# Reading an antibody interface on Pin1

The surface this antibody covers is a pair of helices and the acidic loop between them, with hydrophobic side chains lying among the charges. It belongs to the PpiC domain of mouse peptidyl-prolyl cis-trans isomerase NIMA-interacting 1, or Pin1.

Target sequence: PAKVRCSHLLVKHSQSRRPSSWRQEKITRSKEEALELINGYIQKIKSGEEDFESLASQFSDCSSAKARGDLGPFSRGQMQKPFEDASFALRTGEMSGPVFTDSGIHIILRTE

Starting antibody Fv: VH: EVTLKESGPALVKPTQTLTLTCTFSGFSLDTRRLVFGWIRQPPGKALEWLANIYLEDDKKYNPSLKNRLTISKDTSKNQVVLTMTNMDPVDTATYYCARVKLLAFLVWGQGTMVTVSS VL: DIQMTQSPSSLSASVGDRVTITCLASEDVYPMLAWYQQKPGKAPKLLIYAASRLYSGVPSRFSGSGSGTDYTLTISSLQPEDFATYYCQQSRSTSPTFGGGTKVEIK

Modelled complex:
Amino acid sequence: PAKVRCSHLLVKHSQSRRPSSWRQEKITRSKEEALELINGYIQKIKSGEEDFESLASQFSDCSSAKARGDLGPFSRGQMQKPFEDASFALRTGEMSGPVFTDSGIHIILRTE
Amino acid sequence: EVTLKESGPALVKPTQTLTLTCTFSGFSLDTRRLVFGWIRQPPGKALEWLANIYLEDDKKYNPSLKNRLTISKDTSKNQVVLTMTNMDPVDTATYYCARVKLLAFLVWGQGTMVTVSS
Amino acid sequence: DIQMTQSPSSLSASVGDRVTITCLASEDVYPMLAWYQQKPGKAPKLLIYAASRLYSGVPSRFSGSGSGTDYTLTISSLQPEDFATYYCQQSRSTSPTFGGGTKVEIK
């Protein structure tokens, strides 16, 4: 497809490009701890304990949390490459595993 | 408007098996994607989690009671069933079923009191 | 298991008082923490989820705060209908656990 629409949940860590967010002025968790959190969120979504958008709104370190993780539609060339590649590999309704970028660790849900 | 209602015996003899049924109604959502749990509360005491049943029939049990508990869900009957074996007077409690959402027990039934005595 | 320790176990307060209840987790629960209110003979009701988010229909005098292992429920101005027992509960692990409860009584 020429465009996809995705939501994401971002967990930042101390090695993130900007280790701060609306949730926390200084993010000190390690990359390993961030991955552990991401895997925990994936488990809670798969189990049905909570849905993706609800977890994104509560726990994402990206400002898109206010839009339940929605990033709107985008084409190739608009996002960091690992994020773009993972997003365009998803089918509509499909969720990624952990995706690593300079921003942190993401879970990506393709909505369109 | 989601409602839950527990049913089962009010009195159980020691060593017997307790079977409790939670009937859920008022859902406009896909009932296969609903997550439920059971919690009990002895008279005057704290809440104690027993079991949850998640999507794809994934089940988790309180480790201290694991060998005594079985949880199942029948979406065709709108029911969640808890079975607890080898009942003892210390198991006397109010038993609640609840819908799990928001990483919490969002909607609770009214509870059913189960007394275990000879 | 993640153990949840509530304090105090009971307290007496007057209408209008500010009430604070504390919940300590044995390990970080990454604000995956809920607060419930329970009146005698009734099922618990959800008040707060994700440590600080007010559930729909819950009065704004209730608030939750905390991070890591330390969490607090606050009632800013106690009302007659708030005399109840309050429980915290973590959902970080696959085995959710409750605190021991805090009974709030009329002075």
């Amino acid at each position: 497809p020429a465009k996809v629409r995705c939501s994401h949940l971002l967990v930042k860590h101390s090695q993130s490009r900007r280790p701060s967010s609306w949730r926390q002025e200084k993010i000190t968790r390690s990359k390993e701890e961030a991955l552990e959190l991401i895997n925990g969120y994936i488990q809670k979504i798969k189990s049905g304990e909570e849905d993706f958008e609800s977890l994104a709104s509560q726990f994402s370190d990206c400002s898109s949390a206010k839009a339940r993780g929605d990033l709107g539609p985008f084409s190739r060339g608009q996002m960091q490459k690992p994020f773009e590649d993972a997003s365009f590999a998803l089918r509509t309704g499909e969720m990624s595993g952990p995706v690593f970028t300079d921003s942190g660790i993401h879970i990506i849900l393709r909505t369109e | 408007e989601v409602t839950l209602k527990e049913s089962g015996p009010a009195l159980v003899k020691p060593t017997q098996t307790l079977t409790l049924t939670c009937t859920f109604s008022g859902f406009s959502l896909d009932t296969r994607r609903l997550v439920f749990g059971w919690i009990r509360q002895p008279p005057g005491k704290a809440l104690e989690w027993l079991a949850n049943i998640y999507l794809e029939d994934d089940k988790k049990y309180n480790p201290s009671l694991k060998n005594r508990l079985t949880i199942s869900k029948d979406t065709s009957k709108n029911q969640v069933v808890l079975t607890m074996t080898n009942m003892d007077p210390v198991d006397t409690a109010t038993y609640y079923c609840a819908r799990v959402k928001l990483l919490a027990f969002l909607v609770w039934g009214q509870g059913t009191m189960v007394t275990v005595s000879s | 298991d993640i153990q949840m320790t509530q304090s105090p176990s009971s307290l007496s307060a007057s209408v209008g008082d500010r009430v604070t209840i504390t919940c300590l987790a044995s390990e970080d629960v990454y604000p995956m923490l809920a607060w419930y209110q329970q009146k005698p003979g009734k099922a618990p009701k959800l008040l707060i989820y994700a440590a600080s988010r007010l559930y729909s229909g819950v009065p704004s005098r209730f608030s939750g705060s905390g991070s890591g292992t330390d969490y607090t429920l606050t009632i800013s101005s106690l009302q007659p209908e708030d005399f109840a027992t309050y429980y915290c509960q973590q959902s970080r692990s696959t085995s959710p656990t409750f605190g021991g409860g805090t009974k709030v009584e009329i002075k």

Every structure and binding verdict here comes from computation, not experiment. H: marks the binder's heavy chain and L: its light chain, while target residues carry no prefix. Numbering runs sequentially along each chain, without an antibody numbering scheme. Each round builds on the best design so far.

## Round 1

Is H:p.Leu55Arg with L:p.Val29Ile affinity-enhancing, affinity-reducing or neutral?

Prediction: Neutral, so the starting design stays.

In CDR-H2, H:Leu55 lies against Ser47 and Gly48, with a backbone hydrogen bond to Ser47. Arginine keeps these and adds bonds to the backbone of Ile45 and Lys46, perhaps merely replacing bonds to water. Neither L:Val29 nor L:Ile29 steadily touches the target.

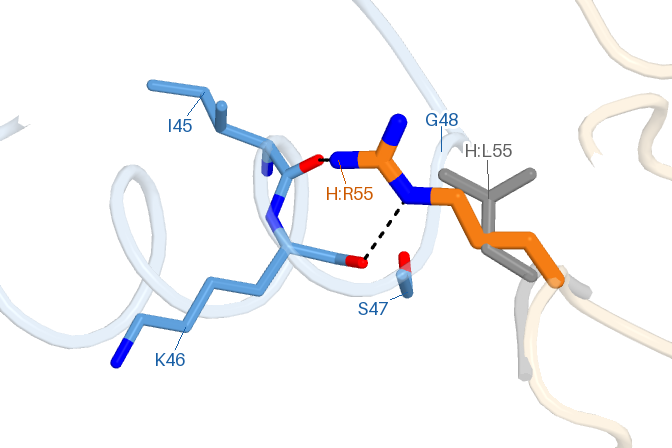
H:p.Leu55Arg, with the old side chain gray, the new one orange, and target Ile45, Lys46, Ser47 and Gly48 blue. These views use one predicted model apiece and draw its polar contacts as dashes; some don't hold up in repeat predictions, and the text doesn't count them.

## Round 2

How does H:p.Leu103Arg with L:p.Arg53Ser rate as a change to binding?

Prediction: Very harmful, most likely, and the pair is dropped.

H:Leu103 in CDR-H3 nestles among Lys44, Glu49, Glu50 and the target's hydrophobic Leu55 and Phe59, while L:Arg53 bonds to the Ser57 backbone. The variant cannot be placed reliably. Burying a charge may be costly, as may shortening L:Arg53.

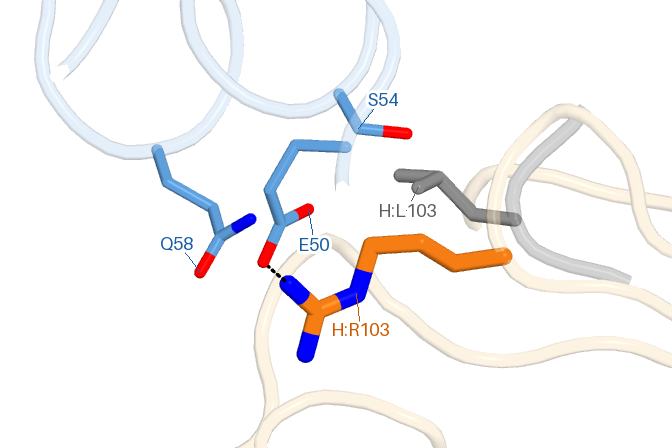
H:p.Leu103Arg near Glu50, Ser54 and Gln58, with the old binder overlaid on the new pose.

## Round 3

Is H:p.Leu55Gly with L:p.Thr94Asn deleterious to binding?

Prediction: Yes, severely, so neither swap is kept.

Glycine removes the side chain resting on Ser47 and Gly48 and may loosen CDR-H2. L:Thr94 only grazes Gln43 beforehand. With no dependable model of the new complex, the cause stays uncertain.

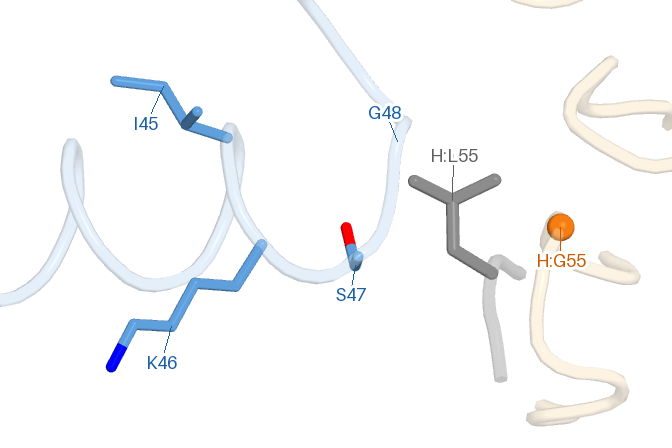
H:p.Leu55Gly beside Ile45, Lys46, Ser47 and Gly48.

## Round 4

Is binding worse or better with L:p.Thr94Ser and L:p.Pro96Arg?

Prediction: Neither; it is about unchanged, and the starting design stands.

L:Pro96 has no lasting target contact, whereas arginine forms a salt bridge with Glu49 but also approaches the positive Lys44. Attraction and repulsion may cancel. L:Ser94 gives up a faint touch on Gln43.

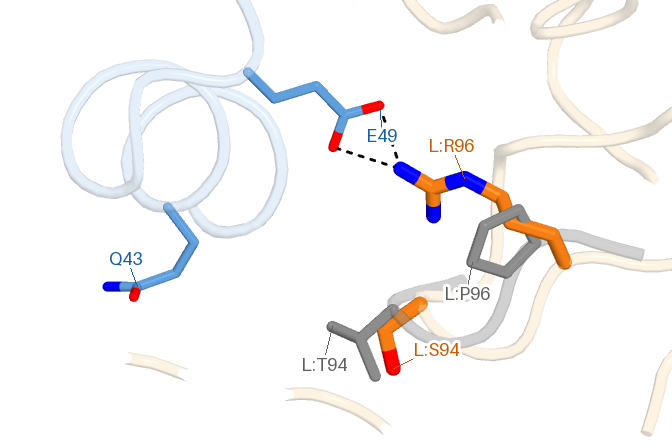
L:p.Pro96Arg and L:p.Thr94Ser near Gln43 and Glu49.

## Round 5

How should we classify the effect of H:p.Asp58Asn with L:p.Met32Glu on affinity?

Prediction: Strongly affinity-reducing, and both are discarded.

L:Met32 rests against Tyr41 and Lys44, while H:Asp58 has no steady partner. The variant's placement is uncertain. A carboxylate may sit poorly against an aromatic ring even with lysine nearby, though the swaps are not separated here.

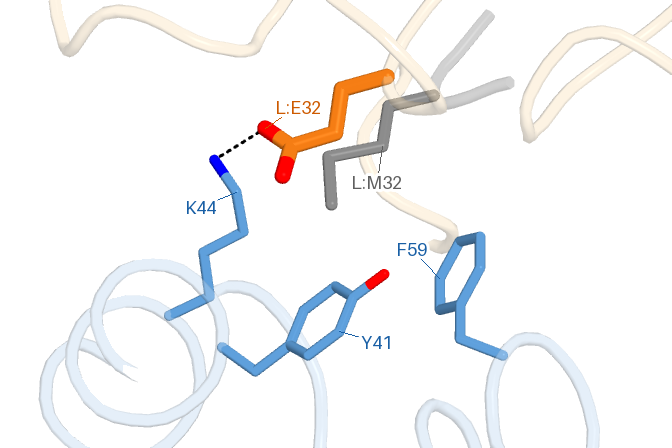
L:p.Met32Glu beside Tyr41, Lys44 and Phe59.

## Round 6

How would you rate H:p.Leu55Arg with L:p.Pro31Phe for binding?

Prediction: Beneficial, most likely. This becomes the best design so far.

L:Pro31 in CDR-L1 only skims Arg23 and Phe59, but phenylalanine settles against them and Gln24, plausibly filling space that proline leaves open. H:Arg55 adds a bond to the Lys46 backbone. Its neutral showing in round 1 hints that the ring matters more, but neither swap is tested alone.

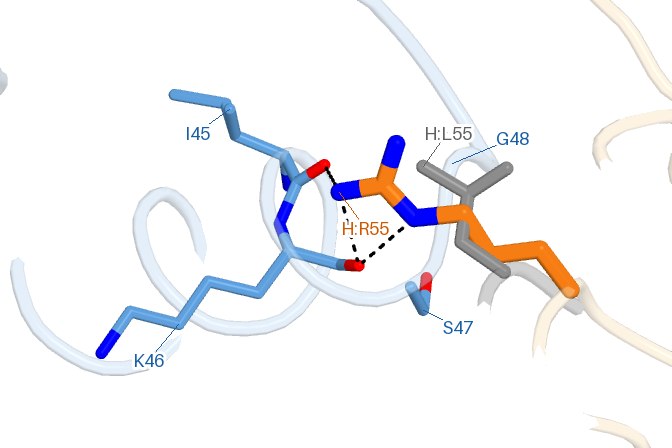
H:p.Leu55Arg alongside Ile45, Lys46, Ser47 and Gly48.

## Round 7

Are H:p.Tyr54Phe and L:p.Phe31Ile together deleterious to binding?

Prediction: Yes, markedly, and the round 6 design stays.

H:Phe54 keeps tyrosine's contacts with Ser47 and Glu49. L:Ile31 retains Phe59 but loses Arg23 and Gln24, perhaps lacking the ring's reach. CDR-H3 also gains backbone bonds to Glu49 while H:Lys101 loses its salt bridge to Glu50, so the damage may be spread out.

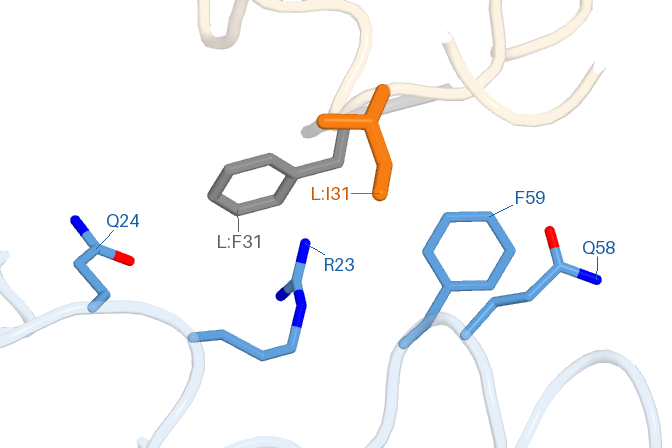
L:p.Phe31Ile among Arg23, Gln24, Gln58 and Phe59.

## Round 8

Do H:p.Val100His and H:p.Leu103Asn make binding worse or better?

Prediction: Much worse, so neither carries forward.

H:His100 leans more fully on Glu49. H:Asn103 hydrogen-bonds to Lys44 but leaves the target's Leu55, and H:Lys101 loses its bridges to Glu50 and Asp51. The new contacts seem a poor exchange for hydrophobic packing and charge pairing.

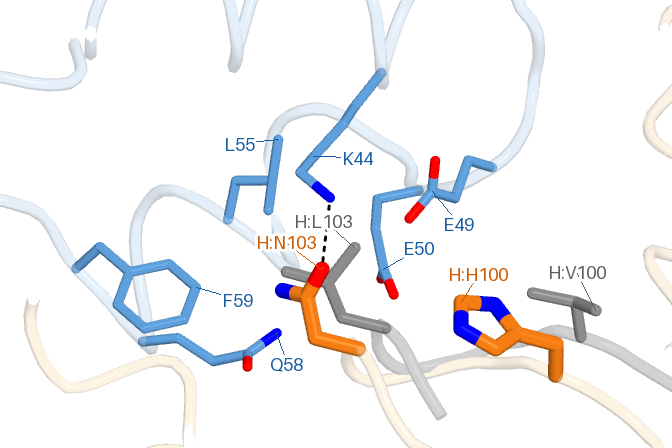
H:p.Leu103Asn and H:p.Val100His with target Lys44, Glu49, Glu50, Leu55 and Phe59.

## Round 9

Does H:p.Arg55Gln with H:p.Lys101Arg enhance affinity, reduce it or leave it alone?

Prediction: Affinity is about the same, and the round 6 design remains.

H:Gln55 reproduces arginine's contacts from Lys46 to Gly48, suggesting that these need no positive charge. H:Arg101 keeps the bridge to Glu50, though not to Asp51.

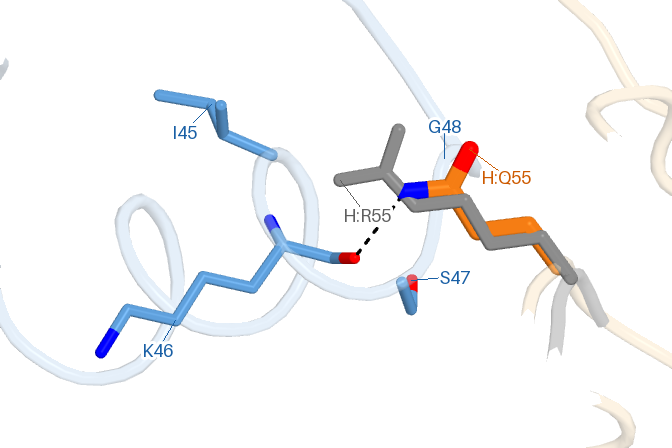
H:p.Arg55Gln beside Ile45, Lys46, Ser47 and Gly48.

## Round 10

What rating do H:p.Leu102Asp and L:p.Ala50Thr earn for binding?

Prediction: Very harmful, most likely, and both are set aside.

H:Asp102 preserves the backbone bond to Glu50 but brings a negative charge beside it, and H:Lys101 loses its bridge there. L:Thr50 adds a hydrogen bond to Gln58 while still touching Phe59. Repulsion is a plausible cause, although the threonine cannot be cleared.

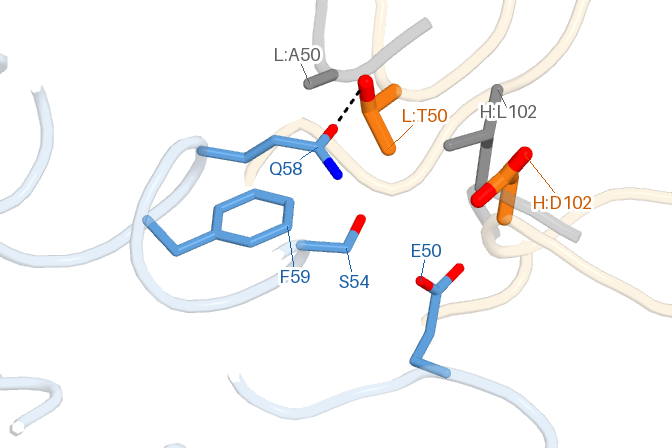
L:p.Ala50Thr and H:p.Leu102Asp near Glu50, Ser54, Gln58 and Phe59.

## Round 11

Is H:p.Tyr54Leu with L:p.Phe31Pro deleterious to binding?

Prediction: Yes, deleterious, so the pair is dropped.

H:Leu54 still covers Ser47 and Glu49 and adds Gly48, while neighbouring H:Arg55 shifts its bonding toward Gly48 and Glu50. L:Pro31 loses Gln24 and scarcely reaches Arg23 or Phe59. Losing either aromatic ring could contribute.

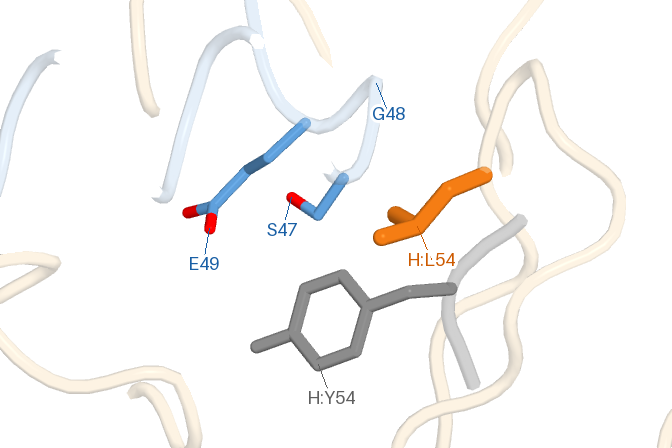
H:p.Tyr54Leu beside Ser47, Gly48 and Glu49.

## Round 12

Is binding worse or better with H:p.Val35Thr and L:p.Met32Leu?

Prediction: Far worse, and neither swap is kept.

H:Thr35 replaces packing against Gly48 with a bond to its backbone, and L:Leu32 touches Tyr41 and Phe59 as methionine does. These local contacts hardly explain the drop. Elsewhere, H:Lys101 loses its bridges to Glu50 and Asp51, possibly through a shift in fit.

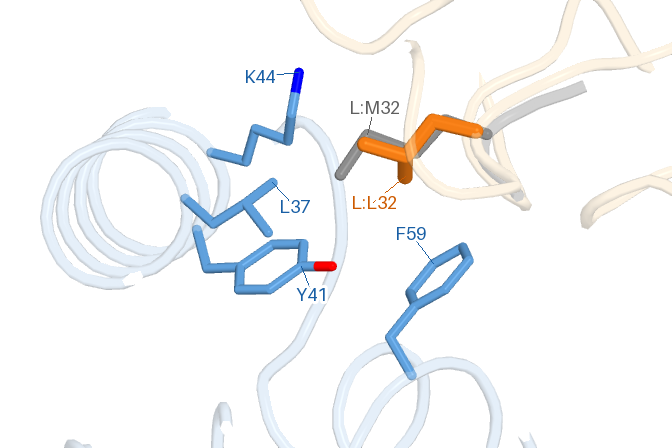
L:p.Met32Leu among Leu37, Tyr41, Lys44 and Phe59.

## Round 13

Is L:p.Ser91Tyr with L:p.Arg92Leu affinity-enhancing, affinity-reducing or neutral?

Prediction: Sharply affinity-reducing, so the round 6 design holds.

In CDR-L3, the backbone of L:Ser91 bonds to Lys44, and L:Arg92 pairs with Glu36. No trustworthy arrangement emerges for the variant. Leucine cannot form that salt bridge, and tyrosine may crowd a site that suits serine.

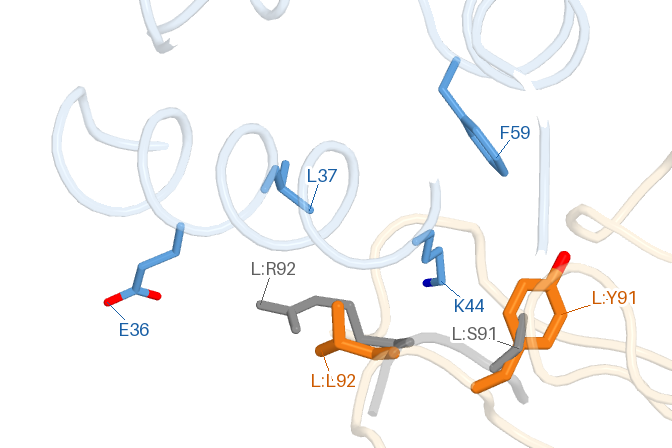
L:p.Arg92Leu and L:p.Ser91Tyr near Glu36, Leu37, Lys44 and Phe59.

## Round 14

How does H:p.Arg55His with L:p.Phe31Asn rate as a change to binding?

Prediction: Harmful, most likely, and both are discarded.

H:His55 bonds along the backbone from Lys46 to Gly48, so that loop stays engaged. L:Asn31 merely brushes Arg23 and Phe59, and H:Lys101 packs less against Glu50. The decline fits a preference for L:Phe31 without isolating it.

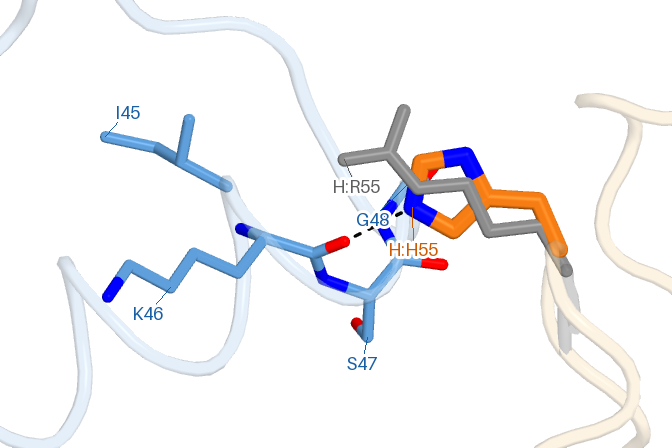
H:p.Arg55His beside Ile45, Lys46, Ser47 and Gly48.

## Round 15

Would H:p.Tyr54His with H:p.Lys101Arg be deleterious to binding?

Prediction: Yes, strongly, so neither carries forward.

H:Tyr54 covers Ser47 and Glu49, and H:Lys101 pairs with Glu50 and Asp51. The new complex is too uncertain to read. Since round 9 tolerates H:Arg101, suspicion falls on the smaller, more polar histidine or on the combination.

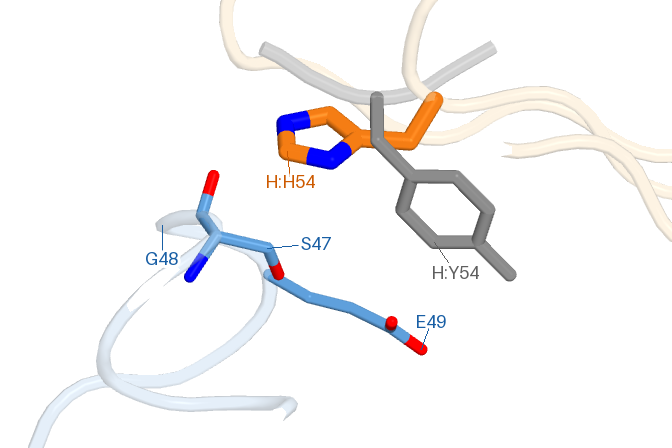
H:p.Tyr54His near Ser47, Gly48 and Glu49.

## Round 16

Do H:p.Lys101Gly and L:p.Phe31Ile leave binding worse or better?

Prediction: Much worse, and the round 6 design stays.

Glycine removes the charge facing Glu50 and Asp51, while isoleucine removes the ring against Arg23, Gln24 and Phe59. The variant has no reliable placement, perhaps because separate parts of the interface weaken together.

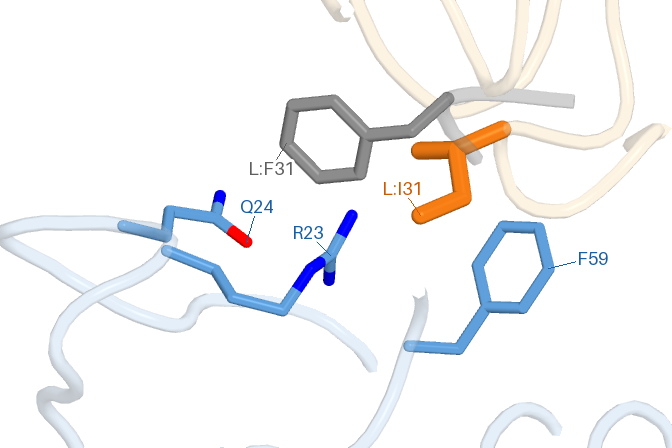
L:p.Phe31Ile beside Arg23, Gln24 and Phe59.

## Round 17

How should we classify the effect of H:p.Tyr54Phe with L:p.Ser52Asp on affinity?

Prediction: Affinity-enhancing. Both join the best design so far.

L:Ser52 in CDR-L2 has no steady partner, but aspartate forms a salt bridge with Arg23. H:Phe54 keeps Glu49 while letting go of Ser47, and the L:Arg92 backbone regains a bond to Lys44. The new charge pair is a plausible contributor. Notice also that H:Phe54, part of the losing pair in round 7, can belong to an improved design.

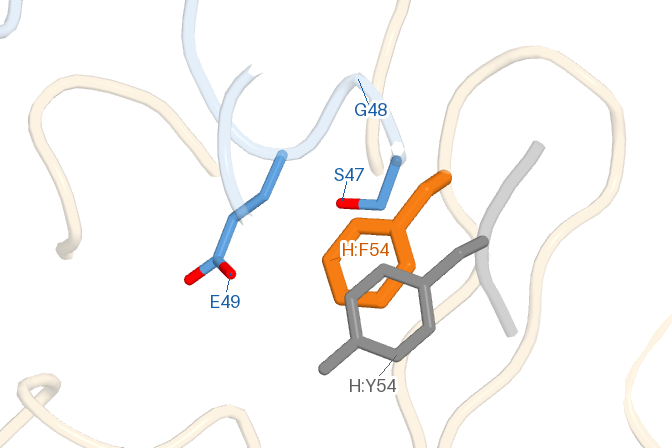
H:p.Tyr54Phe beside Ser47, Gly48 and Glu49.

## Round 18

How would you rate H:p.Lys101His with L:p.Arg53Gln for binding?

Prediction: Neutral, most likely, so the round 17 design remains.

H:His101 trades salt bridges for a hydrogen bond to Glu50. L:Gln53 loses the bond to Ser57 but removes a positive charge near Arg23, and H:Arg55 gains bonds to the backbone of Gly48 and Glu50. Gains and losses may balance.

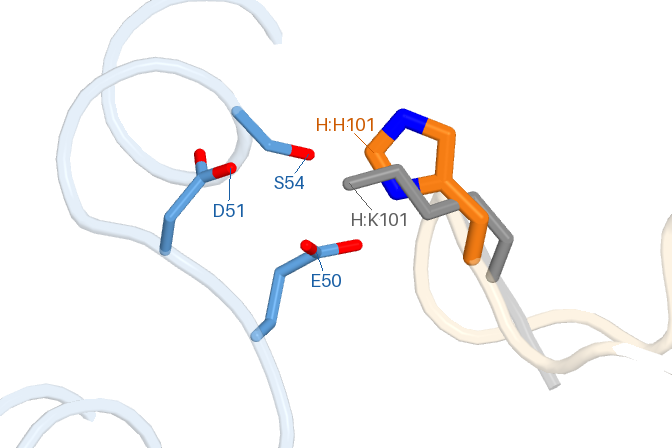
H:p.Lys101His near Glu50, Asp51 and Ser54.

## Round 19

Is H:p.Asp58Asn with L:p.Ser95Ala deleterious to binding?

Prediction: No; it is advantageous, and both swaps are kept.

H:Asp58 hardly reaches Ser47, whereas asparagine rests against it and bonds to its backbone, probably because an amide can donate a hydrogen bond where a carboxylate cannot. H:Arg55 gains a backbone bond to Gly48. Neither L:Ser95 nor L:Ala95 has steady target contact, though an indirect contribution remains possible.

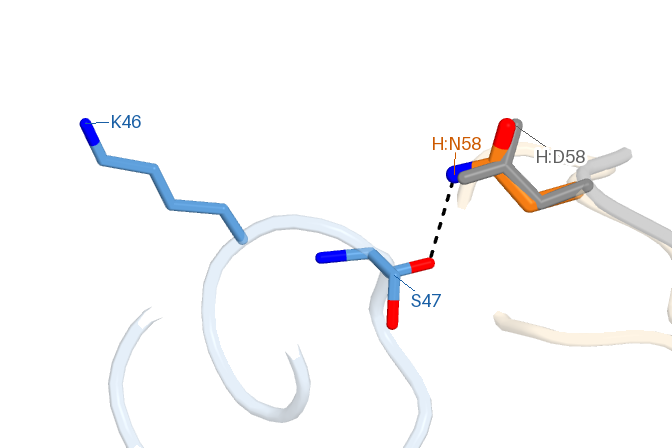
H:p.Asp58Asn beside Lys46 and Ser47.

## What does this surface want?

The round 19 design is the overall best, with a confidently modelled interface and predicted binding far better than the start. It carries H:p.Tyr54Phe, H:p.Leu55Arg, H:p.Asp58Asn, L:p.Pro31Phe, L:p.Ser52Asp and L:p.Ser95Ala.

Final design: VH: EVTLKESGPALVKPTQTLTLTCTFSGFSLDTRRLVFGWIRQPPGKALEWLANIFREDNKKYNPSLKNRLTISKDTSKNQVVLTMTNMDPVDTATYYCARVKLLAFLVWGQGTMVTVSS VL: DIQMTQSPSSLSASVGDRVTITCLASEDVYFMLAWYQQKPGKAPKLLIYAADRLYSGVPSRFSGSGSGTDYTLTISSLQPEDFATYYCQQSRSTAPTFGGGTKVEIK

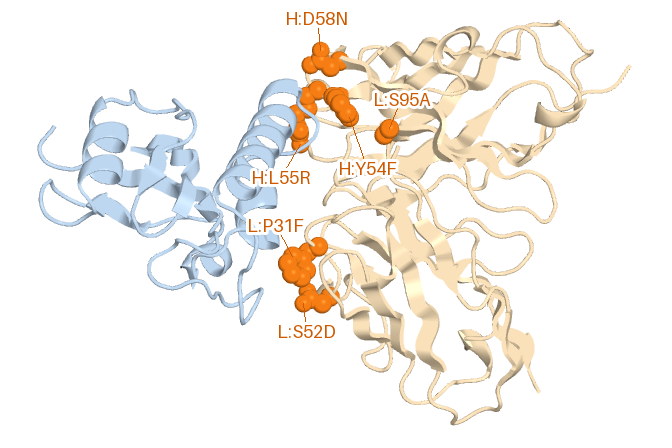
The whole final complex, with the target pale blue, the binder pale orange and side chains that differ from the start as orange spheres.

Because every swap comes with a partner, preferences at single positions are inferences. The predictions favor a hydrophobic centre around Phe59, with H:Leu103 also reaching the target's Leu55, flexible L:Met32 against Tyr41, and aromatic L:Phe31 extending to Arg23 and Gln24. At the rim, they favor acidic L:Asp52 facing Arg23 and the backbone of L:Ser91 and L:Arg92 bonding to Lys44.

Along the loop from Ser47 to Asp51, they favor phenylalanine or tyrosine at H:54, an amide at H:58, and backbone hydrogen bonding from H:55, where several side chains appear acceptable. H:101 seems to need a side chain that engages Glu50. Lysine is retained, while arginine and histidine each appear in a neutral pair.

The predictions disfavor pairs that put charged or polar groups into the hydrophobic centre, place an acid beside Glu50, remove the L:Phe31 ring, cut contact residues down to glycine, or replace L:Ser91 and L:Arg92 with tyrosine and leucine. Even conservative swaps deserve care, since several large predicted losses coincide with H:Lys101 losing its bridge to Glu50 after a change elsewhere.